# Nanobody mutations at the surface of a PilZ domain

The target is a PilZ domain-containing protein from Geobacteraceae, and the sequence used may be just one domain of it. The binder is a 118-residue nanobody. Each chain is numbered sequentially, without an antibody numbering scheme.

Target sequence: MYKEKRNFARLALHAKANIHVDDEMVEAEVENLSMKGVFVTSARKMEIEDKVSVTIYHTLTPQILCDLKAKVVRVTDRGMGLQFEKTLLD

Starting nanobody: QVKLEESGGGLVQAGGSLRLSCAASGRTRNIFIVGWFRQTPGKERELVAAIFRFIPITHYADSVKGRFTISRDNAKSTVYLQMNSLKPEDTAVYYCAANRAAGSKKYWGPGTQVTVSS

Predicted structure:
């Protein structure tokens, strides 16, 4: 993961995530995406260790970017960090 | 179906440069990430660099940061790996790999040999 000490040019990722657990779905903004995981901003949070299904899609060229299993590994005031079960090129 | 083909490998002196290309053909519109892996005999393939097709995110292994640059030309469905300041330990077969957006199905190219002599 690249260090984010400072963000001199904010990346406009234009990506959102639909996060599913059981029958619940949360739509969140993708703030940071890496080979191993994603951080999303969302008012609704899940709990650390929750296993979820994540669909990430590009909003400007409405295409699904990826669809994988992940685990909640971090929860903050702004959102949550999800660690993919497999890296994006596994 | 997606077909990947690497090119640009060869023999080079330490300190030199090579540019690898990974050309994708077939149903390429759903490829969302392309990566370069390398492998020496008797060892597992290791990820060298990766690039997302539609968002400006790249990834590099620590061993190549500052020396290798991954880039893409979406119009040509081609991903490049510019390898500068090559070292003998960069000697390996380099493979291009790609995942499609709708799943984890991964496609591999046949590989291209890079040999860095001292």
């Amino acid at each position: 993961m690249y260090k984010e000490k400072r963000n001199f040019a904010r990346l406009a990722l234009h990506a959102k995530a639909n996060i599913h657990v059981d029958d619940e779905m949360v739509e969140a903004e993708v703030e940071n995406l890496s080979m191993k995981g994603v951080f999303v901003t969302s008012a609704r949070k899940m709990e650390i260790e929750d296993k979820v299904s994540v669909t990430i899609y590009h909003t400007l060229t409405p295409q699904i970017l990826c669809d994988l299993k992940a685990k909640v590994v971090r929860v903050t005031d702004r959102g949550m960090g999800l660690q993919f079960e497999k890296t994006l090129l596994d | 179906q997606v077909k990947l083909e690497e090119s640009g490998g060869g023999l080079v002196q330490a300190g030199g440069s090579l540019r690898l290309s990974c050309a994708a053909s077939g149903r390429t519109r759903n490829i969302f990430i392309v990566g370069w892996f390398r492998q020496t005999p008797g060892k597992e393939r290791e990820l060298v660099a990766a690039i997302f097709r539609f968002i400006p995110i790249t990834h590099y292994a620590d061993s190549v940061k500052g020396r290798f640059t991954i880039s893409r030309d979406n119009a040509k469905s081609t991903v490049y790996l510019q390898m500068n300041s090559l070292k003998p330990e960069d000697t390996a077969v380099y493979y291009c790999a790609a995942n499609r957006a709708a799943g984890s199905k991964k496609y591999w190219g046949p590989g291209t040999q890079v040999t860095v002599s001292s």

The site is largely hydrophobic. It includes the target's strand from Gln63 to Leu68, a patch formed by Leu13, Leu33 and Met35, and the C-terminal loop carrying Leu88, Leu89 and Asp90. Initially, the nanobody's CDR2 covers the patch, while CDR1 and CDR3 each reach both strand and loop.

Every structure and binding outcome described here comes from computation, not experiment. Each round mutates the template, meaning the best design so far, and is compared with it.

## Round 1: K106E

K106E ranks far worse than the template. In CDR3, Lys106 hydrogen-bonds to the backbone of target Leu89 and lies against Leu89 and Asp90. The glutamate variant has no reliable pose. Glutamate cannot donate a side-chain hydrogen bond and would bring negative charge close to Asp90, either of which may explain the loss.

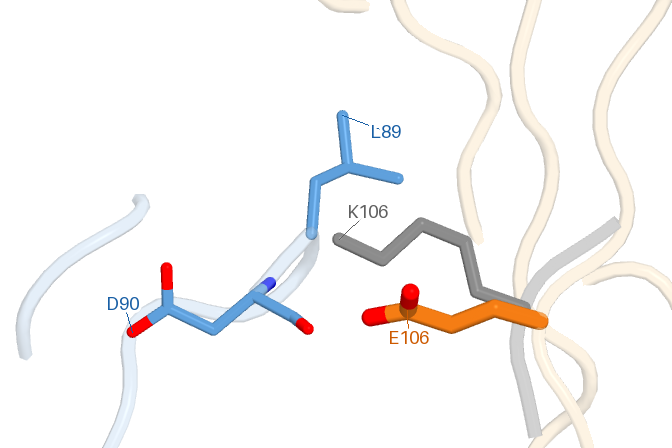
K106E is overlaid on the earlier pose near target Leu89 and Asp90, with the old side chain gray, the new one orange and target residues blue. Each close-up shows one of several predicted models, with close polar atoms joined by dashes; some don't hold up in repeat predictions, and the text doesn't count them.

## Round 2: G35M + A50D + A97Y + A101Y

The combination G35M + A50D + A97Y + A101Y is predicted to weaken binding greatly. In the template, Gly35 and Ala97 graze target Leu89, Ala50 meets target Met35, and Ala101 meets target Leu65. The variant cannot be placed with confidence. Crowding at these small positions, or an aspartate against methionine, could be responsible.

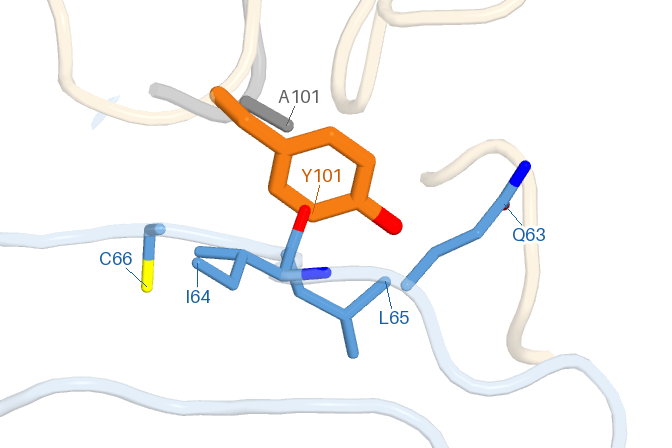
A101Y is overlaid on the earlier pose beside target Gln63 to Cys66.

## Round 3: F54N + N99L + A101I + K106T

With F54N + N99L + A101I + K106T, the design ranks far lower. No dependable pose emerges. The mutations replace Phe54 and Ala101, which rest on target Gln63 and Leu65, and remove the side chains of Asn99 and Lys106, which hydrogen-bond to the target's C-terminal backbone. Losing both polar anchors is a plausible cause, though untested on its own.

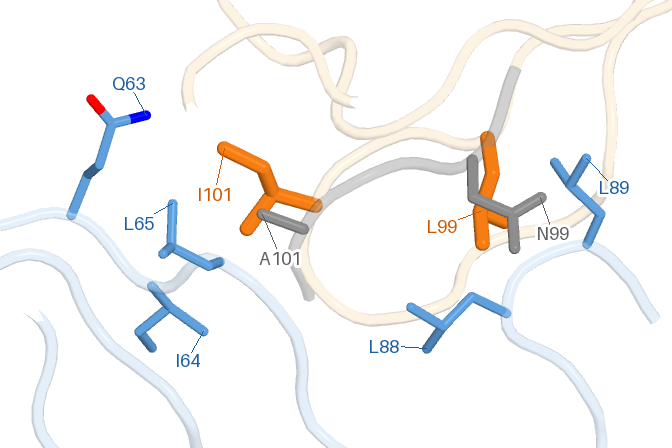
A101I and N99L are shown with target Gln63, Ile64, Leu65, Leu88 and Leu89.

## Round 4: F54Y

F54Y is predicted to be harmless, ranking about level with the template. Phe54 in CDR2 contacts target Gln63. Tyrosine also reaches target His58 and Leu65, and hydrogen-bonds to Gln63 and, through a backbone group, to His58. Elsewhere, the binder's Leu47 gains target Met35 while its Asn99 loses packing against target Leu89. The added bonds bring no net benefit, and Phe54 stays.

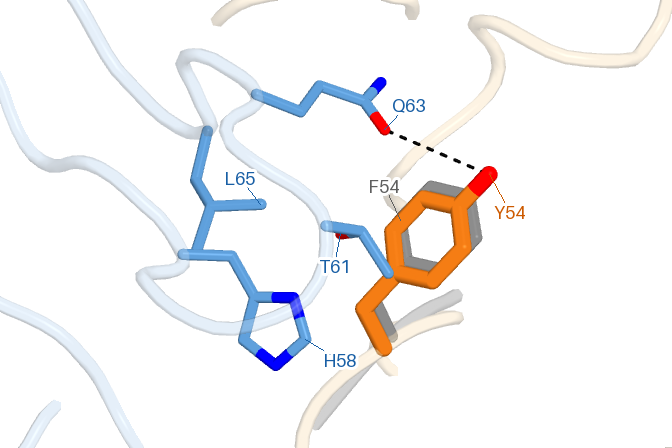
F54Y is shown among target His58, Thr61, Gln63 and Leu65.

## Round 5: F32W + F52L + A97T

F32W + F52L + A97T is expected to give a weaker binder. In the template, Phe32 of CDR1 covers target Leu65 and Cys66, Phe52 of CDR2 spans target Leu33 and Leu88, and Ala97 skims target Leu89. Resizing both aromatic residues may spoil the fit, but the variant's pose is too uncertain to tell. The starting design remains the template.

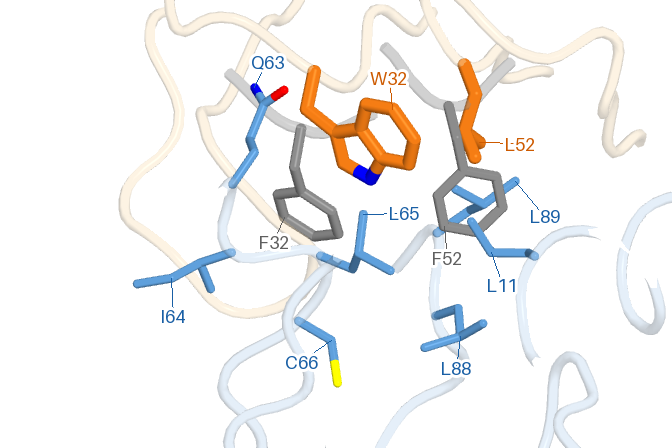
F32W and F52L are shown with target residues including Leu65, Cys66, Leu88 and Leu89.

## Round 6: A102R

A102R ranks far higher. Ala102 in CDR3 has no lasting contact with the target, whereas arginine lies against target Asp67 and forms a salt bridge with it. The binder's Phe32, Leu47 and Phe52 also gain contacts with target Leu33, Met35 and Ser34, respectively. The charge pair probably anchors CDR3 to the strand and helps the neighboring hydrophobic surfaces settle. This variant becomes the template.

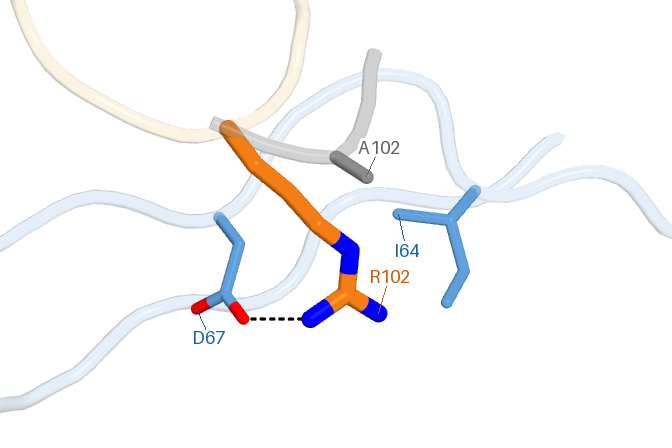
A102R is shown with target Ile64 and Asp67.

## Round 7: I55L + R100I + A101K

Together, I55L + R100I + A101K are predicted to strengthen binding. Lys101 keeps the backbone hydrogen bond that alanine makes with target Asp67. It also lies along target Ile64, Leu65 and Cys66 and hydrogen-bonds to the Ile64 backbone, a role suited to a long aliphatic chain with a polar tip. Binder position 55 retains target Leu65 but releases Leu13, and position 100 has no steady contact before or after. The contacts suggest a role for Lys101, although no variant isolates it. All three mutations are carried forward.

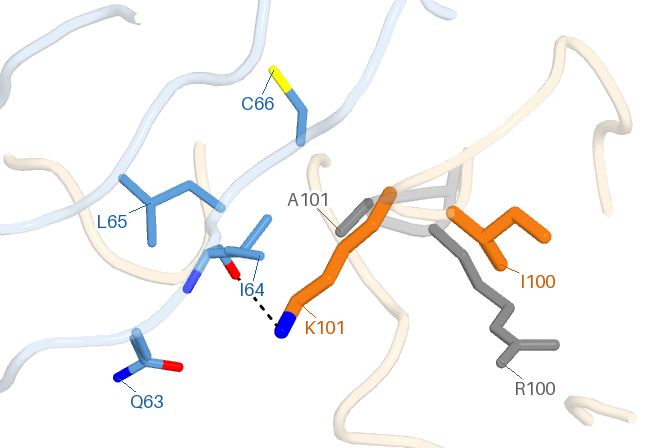
A101K and R100I are shown with target Gln63 to Cys66.

## Round 8: L55Y

L55Y is predicted to be very harmful. Leu55 touches target Leu65, and tyrosine extends that contact to target Leu13, Ala15 and Leu33. The binder's Ala50 gains target Met35, but its Pro56 loses target Leu13 and its Lys101 loses packing against target Ile64. The ring may be too bulky to fit without displacing its neighbors, so broader contact need not mean a better interface.

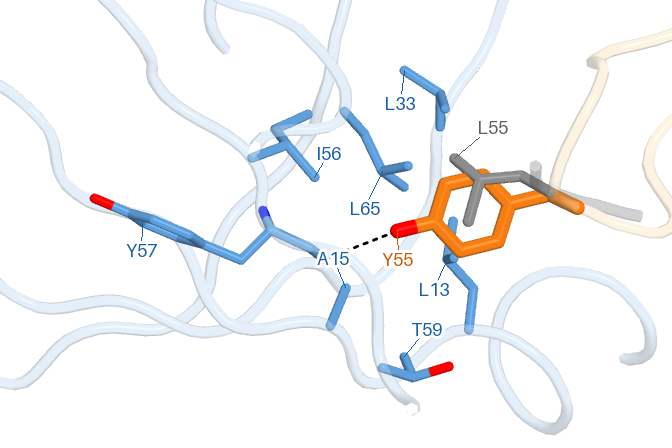
L55Y is shown among target residues including Leu13, Ala15, Leu33 and Leu65.

## Round 9: N99L

On its own, N99L ranks worse. In the current template, Asn99 hydrogen-bonds to the backbone of target Leu89. Leucine gives up that bond and rests on target Thr87 and Leu88. The binder's Phe37 and Leu47 pick up target Leu88 and Leu89, respectively, while its Phe32 and Phe52 lose Leu88 and its Ile33 loses Leu89. With these neighbors, the rearranged packing apparently fails to repay the lost bond.

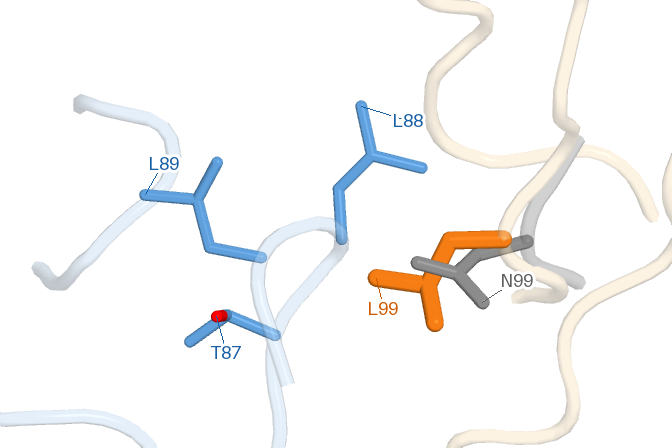
N99L is shown beside target Thr87, Leu88 and Leu89.

## Round 10: I33V + F52L + N99L

I33V + F52L + N99L leaves the ranking essentially unchanged. Leu99 again meets target Thr87 and Leu88. The smaller Val33 keeps target Leu88 but drops Met35 and Leu89, and Leu52 keeps target Leu33 but drops Ser34 and Leu88. The binder's Phe32 moves from target Leu65 and Leu88 toward Phe84. The two smaller side chains seem to offset the cost of N99L, perhaps by making room for the rearranged packing. The round 7 template stays.

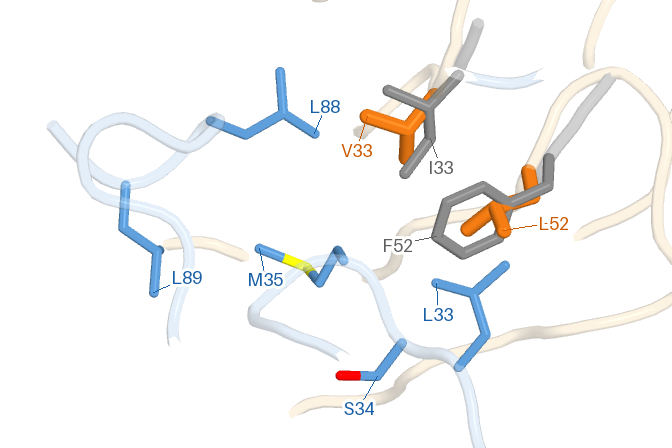
F52L and I33V are shown with target Leu33, Ser34, Met35, Leu88 and Leu89.

## Round 11: F54L + P56S + A97Y + R102Y

A much weaker binder is expected from F54L + P56S + A97Y + R102Y. Tyr102 only brushes target Ile64 and Asp67, so the salt bridge is gone, and Ser56 loses proline's contact with target Leu13. Leu54 preserves contact with target Gln63 and Leu65, and Tyr97 adds a hydrogen bond to the backbone of target Leu88. Given round 6, the missing arginine is a likely contributor, though the effects cannot be separated.

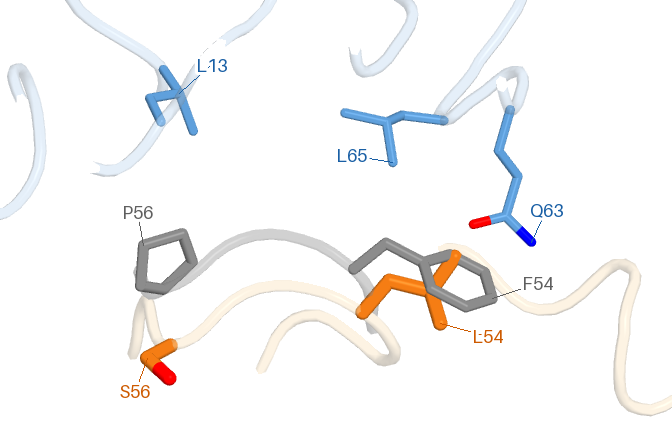
F54L and P56S are shown with target Leu13, Gln63 and Leu65.

## Round 12: I33R + F54L + I57L + N99L

I33R + F54L + I57L + N99L ranks far below the template. No trustworthy pose results. Ile33 sits among target Met35, Leu88 and Leu89, where arginine's charge would probably be poorly accommodated. The other mutations alter Phe54 and Ile57, which meets target Leu13 and Leu33, and remove Asn99's hydrogen bond, so the cause remains open.

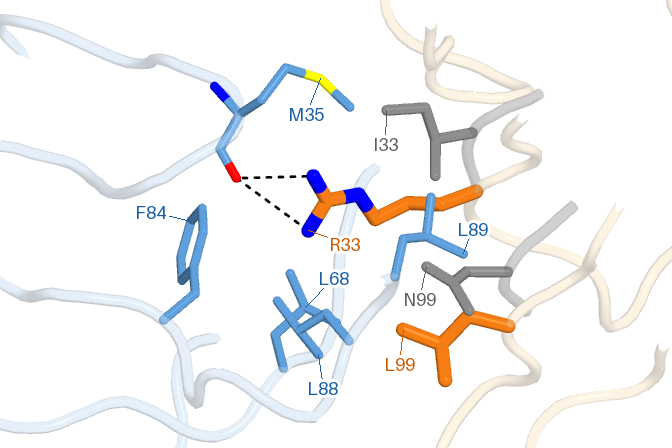
I33R and N99L are shown with target Met35, Leu68, Phe84, Leu88 and Leu89.

## Round 13: I33V + F52L + N99L + S104G

The set I33V + F52L + N99L + S104G is predicted to be helpful. It differs from round 10 only by S104G, which therefore accounts for the advantage in this background. Ser104 in CDR3 lies against target Lys86, whereas glycine just grazes Lys86 and Leu68. Leu99 now reaches target Lys86 as well as Thr87 and Leu88, while Val33 and Leu52 again contact target Leu88 and Leu33, respectively. Glycine may supply the space or backbone freedom for Leu99 to seat more fully. All four mutations enter the template.

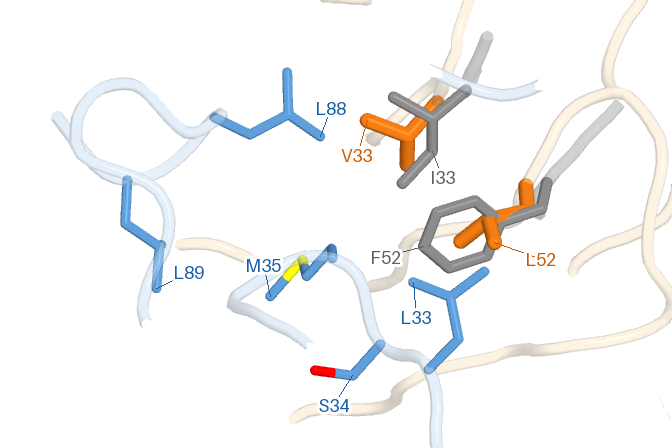
F52L and I33V are shown beside target Leu33, Ser34, Met35, Leu88 and Leu89.

## Round 14: F32W + F54N + R102G + G103Q

After F32W + F54N + R102G + G103Q, the design ranks much lower. The pose shifts, and Asn54, Gly102 and Gln103 make no stable target contacts. Target Asp67 thus loses both its salt bridge with Arg102 and its backbone hydrogen bond with Gly103. Trp32 retains target Cys66 but not the Leu68 and Phe84 contacts of phenylalanine. Lys101 also loses its bond to target Ile64, suggesting a general loosening from the strand.

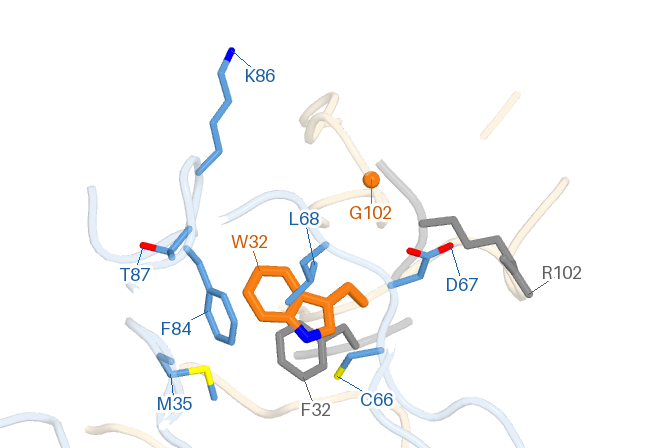
F32W and R102G are shown with target residues including Cys66, Asp67, Leu68 and Phe84.

## Round 15: V33I + V34L + G103I

V33I + V34L + G103I is predicted to weaken binding sharply. The variant's placement is unreliable. In the template, Val33 contacts target Leu88, Val34 lightly touches it, and Gly103 pairs with the backbone of target Asp67. A branched residue at 103 might obstruct that pairing, but added bulk in CDR1 could also contribute.

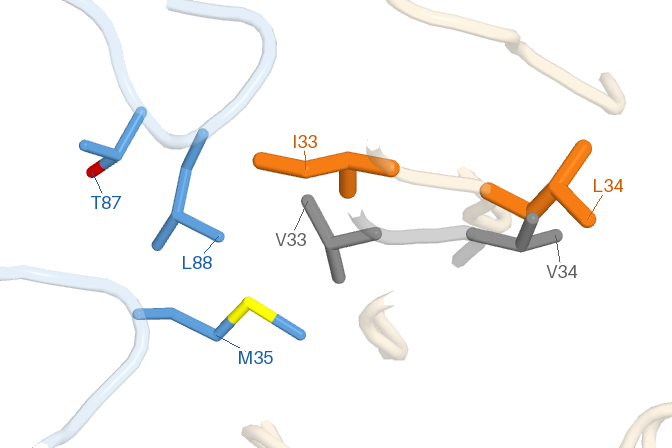
V33I and V34L are shown with target Met35, Thr87 and Leu88.

## Round 16: F32L + F54L + L55I

F32L + F54L + L55I ranks much worse. Leu32 keeps target Cys66 but, like tryptophan in round 14, loses Leu68 and Phe84. Leu54 holds the same contacts as phenylalanine, and Ile55 adds target Leu13 to Leu65. Although unmutated, Arg102 loses its salt bridge with target Asp67. Poorer filling at binder position 32 may unsettle the nearby CDR3, but this is not tested separately.

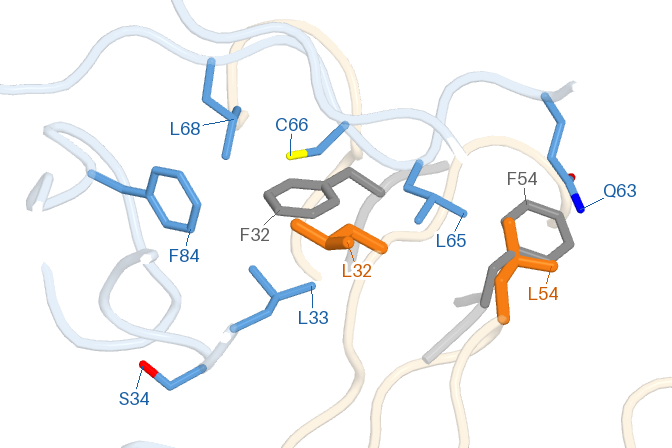
F32L and F54L are shown with target residues including Gln63, Leu65, Cys66, Leu68 and Phe84.

## Round 17: F54K

Predicted binding is about the same with F54K. Lysine gives up phenylalanine's contact with target Gln63 but still reaches Leu65, presumably through its aliphatic stem. Together with round 4, this suggests a tolerant position at the rim of the interface. The template keeps Phe54.

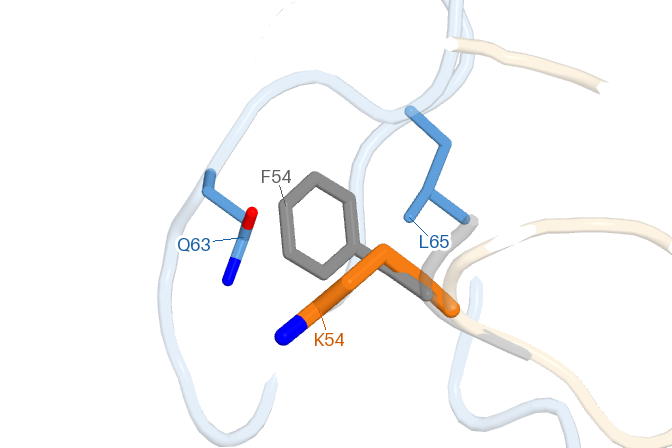
F54K is shown beside target Gln63 and Leu65.

## The resulting design

The best design overall is that of round 13, carrying I33V + F52L + I55L + N99L + R100I + A101K + A102R + S104G. It ranks far better than the starting nanobody, and its interface is predicted with confidence.

Final nanobody: QVKLEESGGGLVQAGGSLRLSCAASGRTRNIFVVGWFRQTPGKERELVAAILRFLPITHYADSVKGRFTISRDNAKSTVYLQMNSLKPEDTAVYYCAALIKRGGKKYWGPGTQVTVSS

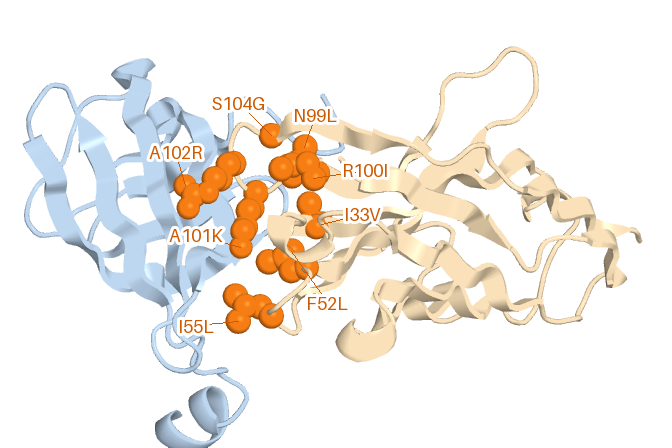
The final complex is shown with the target pale blue, the binder pale orange and the side chains that differ from the start as orange spheres.

## What this target wants from a binder

The predictions favor a CDR3 anchored along the target's Ile64 to Asp67 strand. The clearest gain comes from Arg102, which forms a salt bridge with target Asp67. Beside it, Lys101 and Gly103 hydrogen-bond to the target backbone, though neither is tested alone. Lys106 adds a hydrogen-bond donor for the target's C-terminal loop.

Around these anchors, the models prefer hydrophobic side chains of fitting size. Phe32 covers target Cys66, Leu68 and Phe84, Leu55 meets target Leu65, and Leu52 and Ile57 meet target Leu33. Val33, Leu99 and framework Phe37 surround target Leu88, while framework Leu47 meets target Met35 and Leu89. Leu99 is favored only in company with Val33, Leu52 and Gly104. Binder position 54 accepts phenylalanine, tyrosine or lysine.

The predictions argue most directly against glutamate at binder position 106, tyrosine at 55 and N99L alone. Replacing Phe32, Arg102 or Gly103, or putting a charge at binder position 33, also looks unfavorable, although that evidence comes from combined mutations.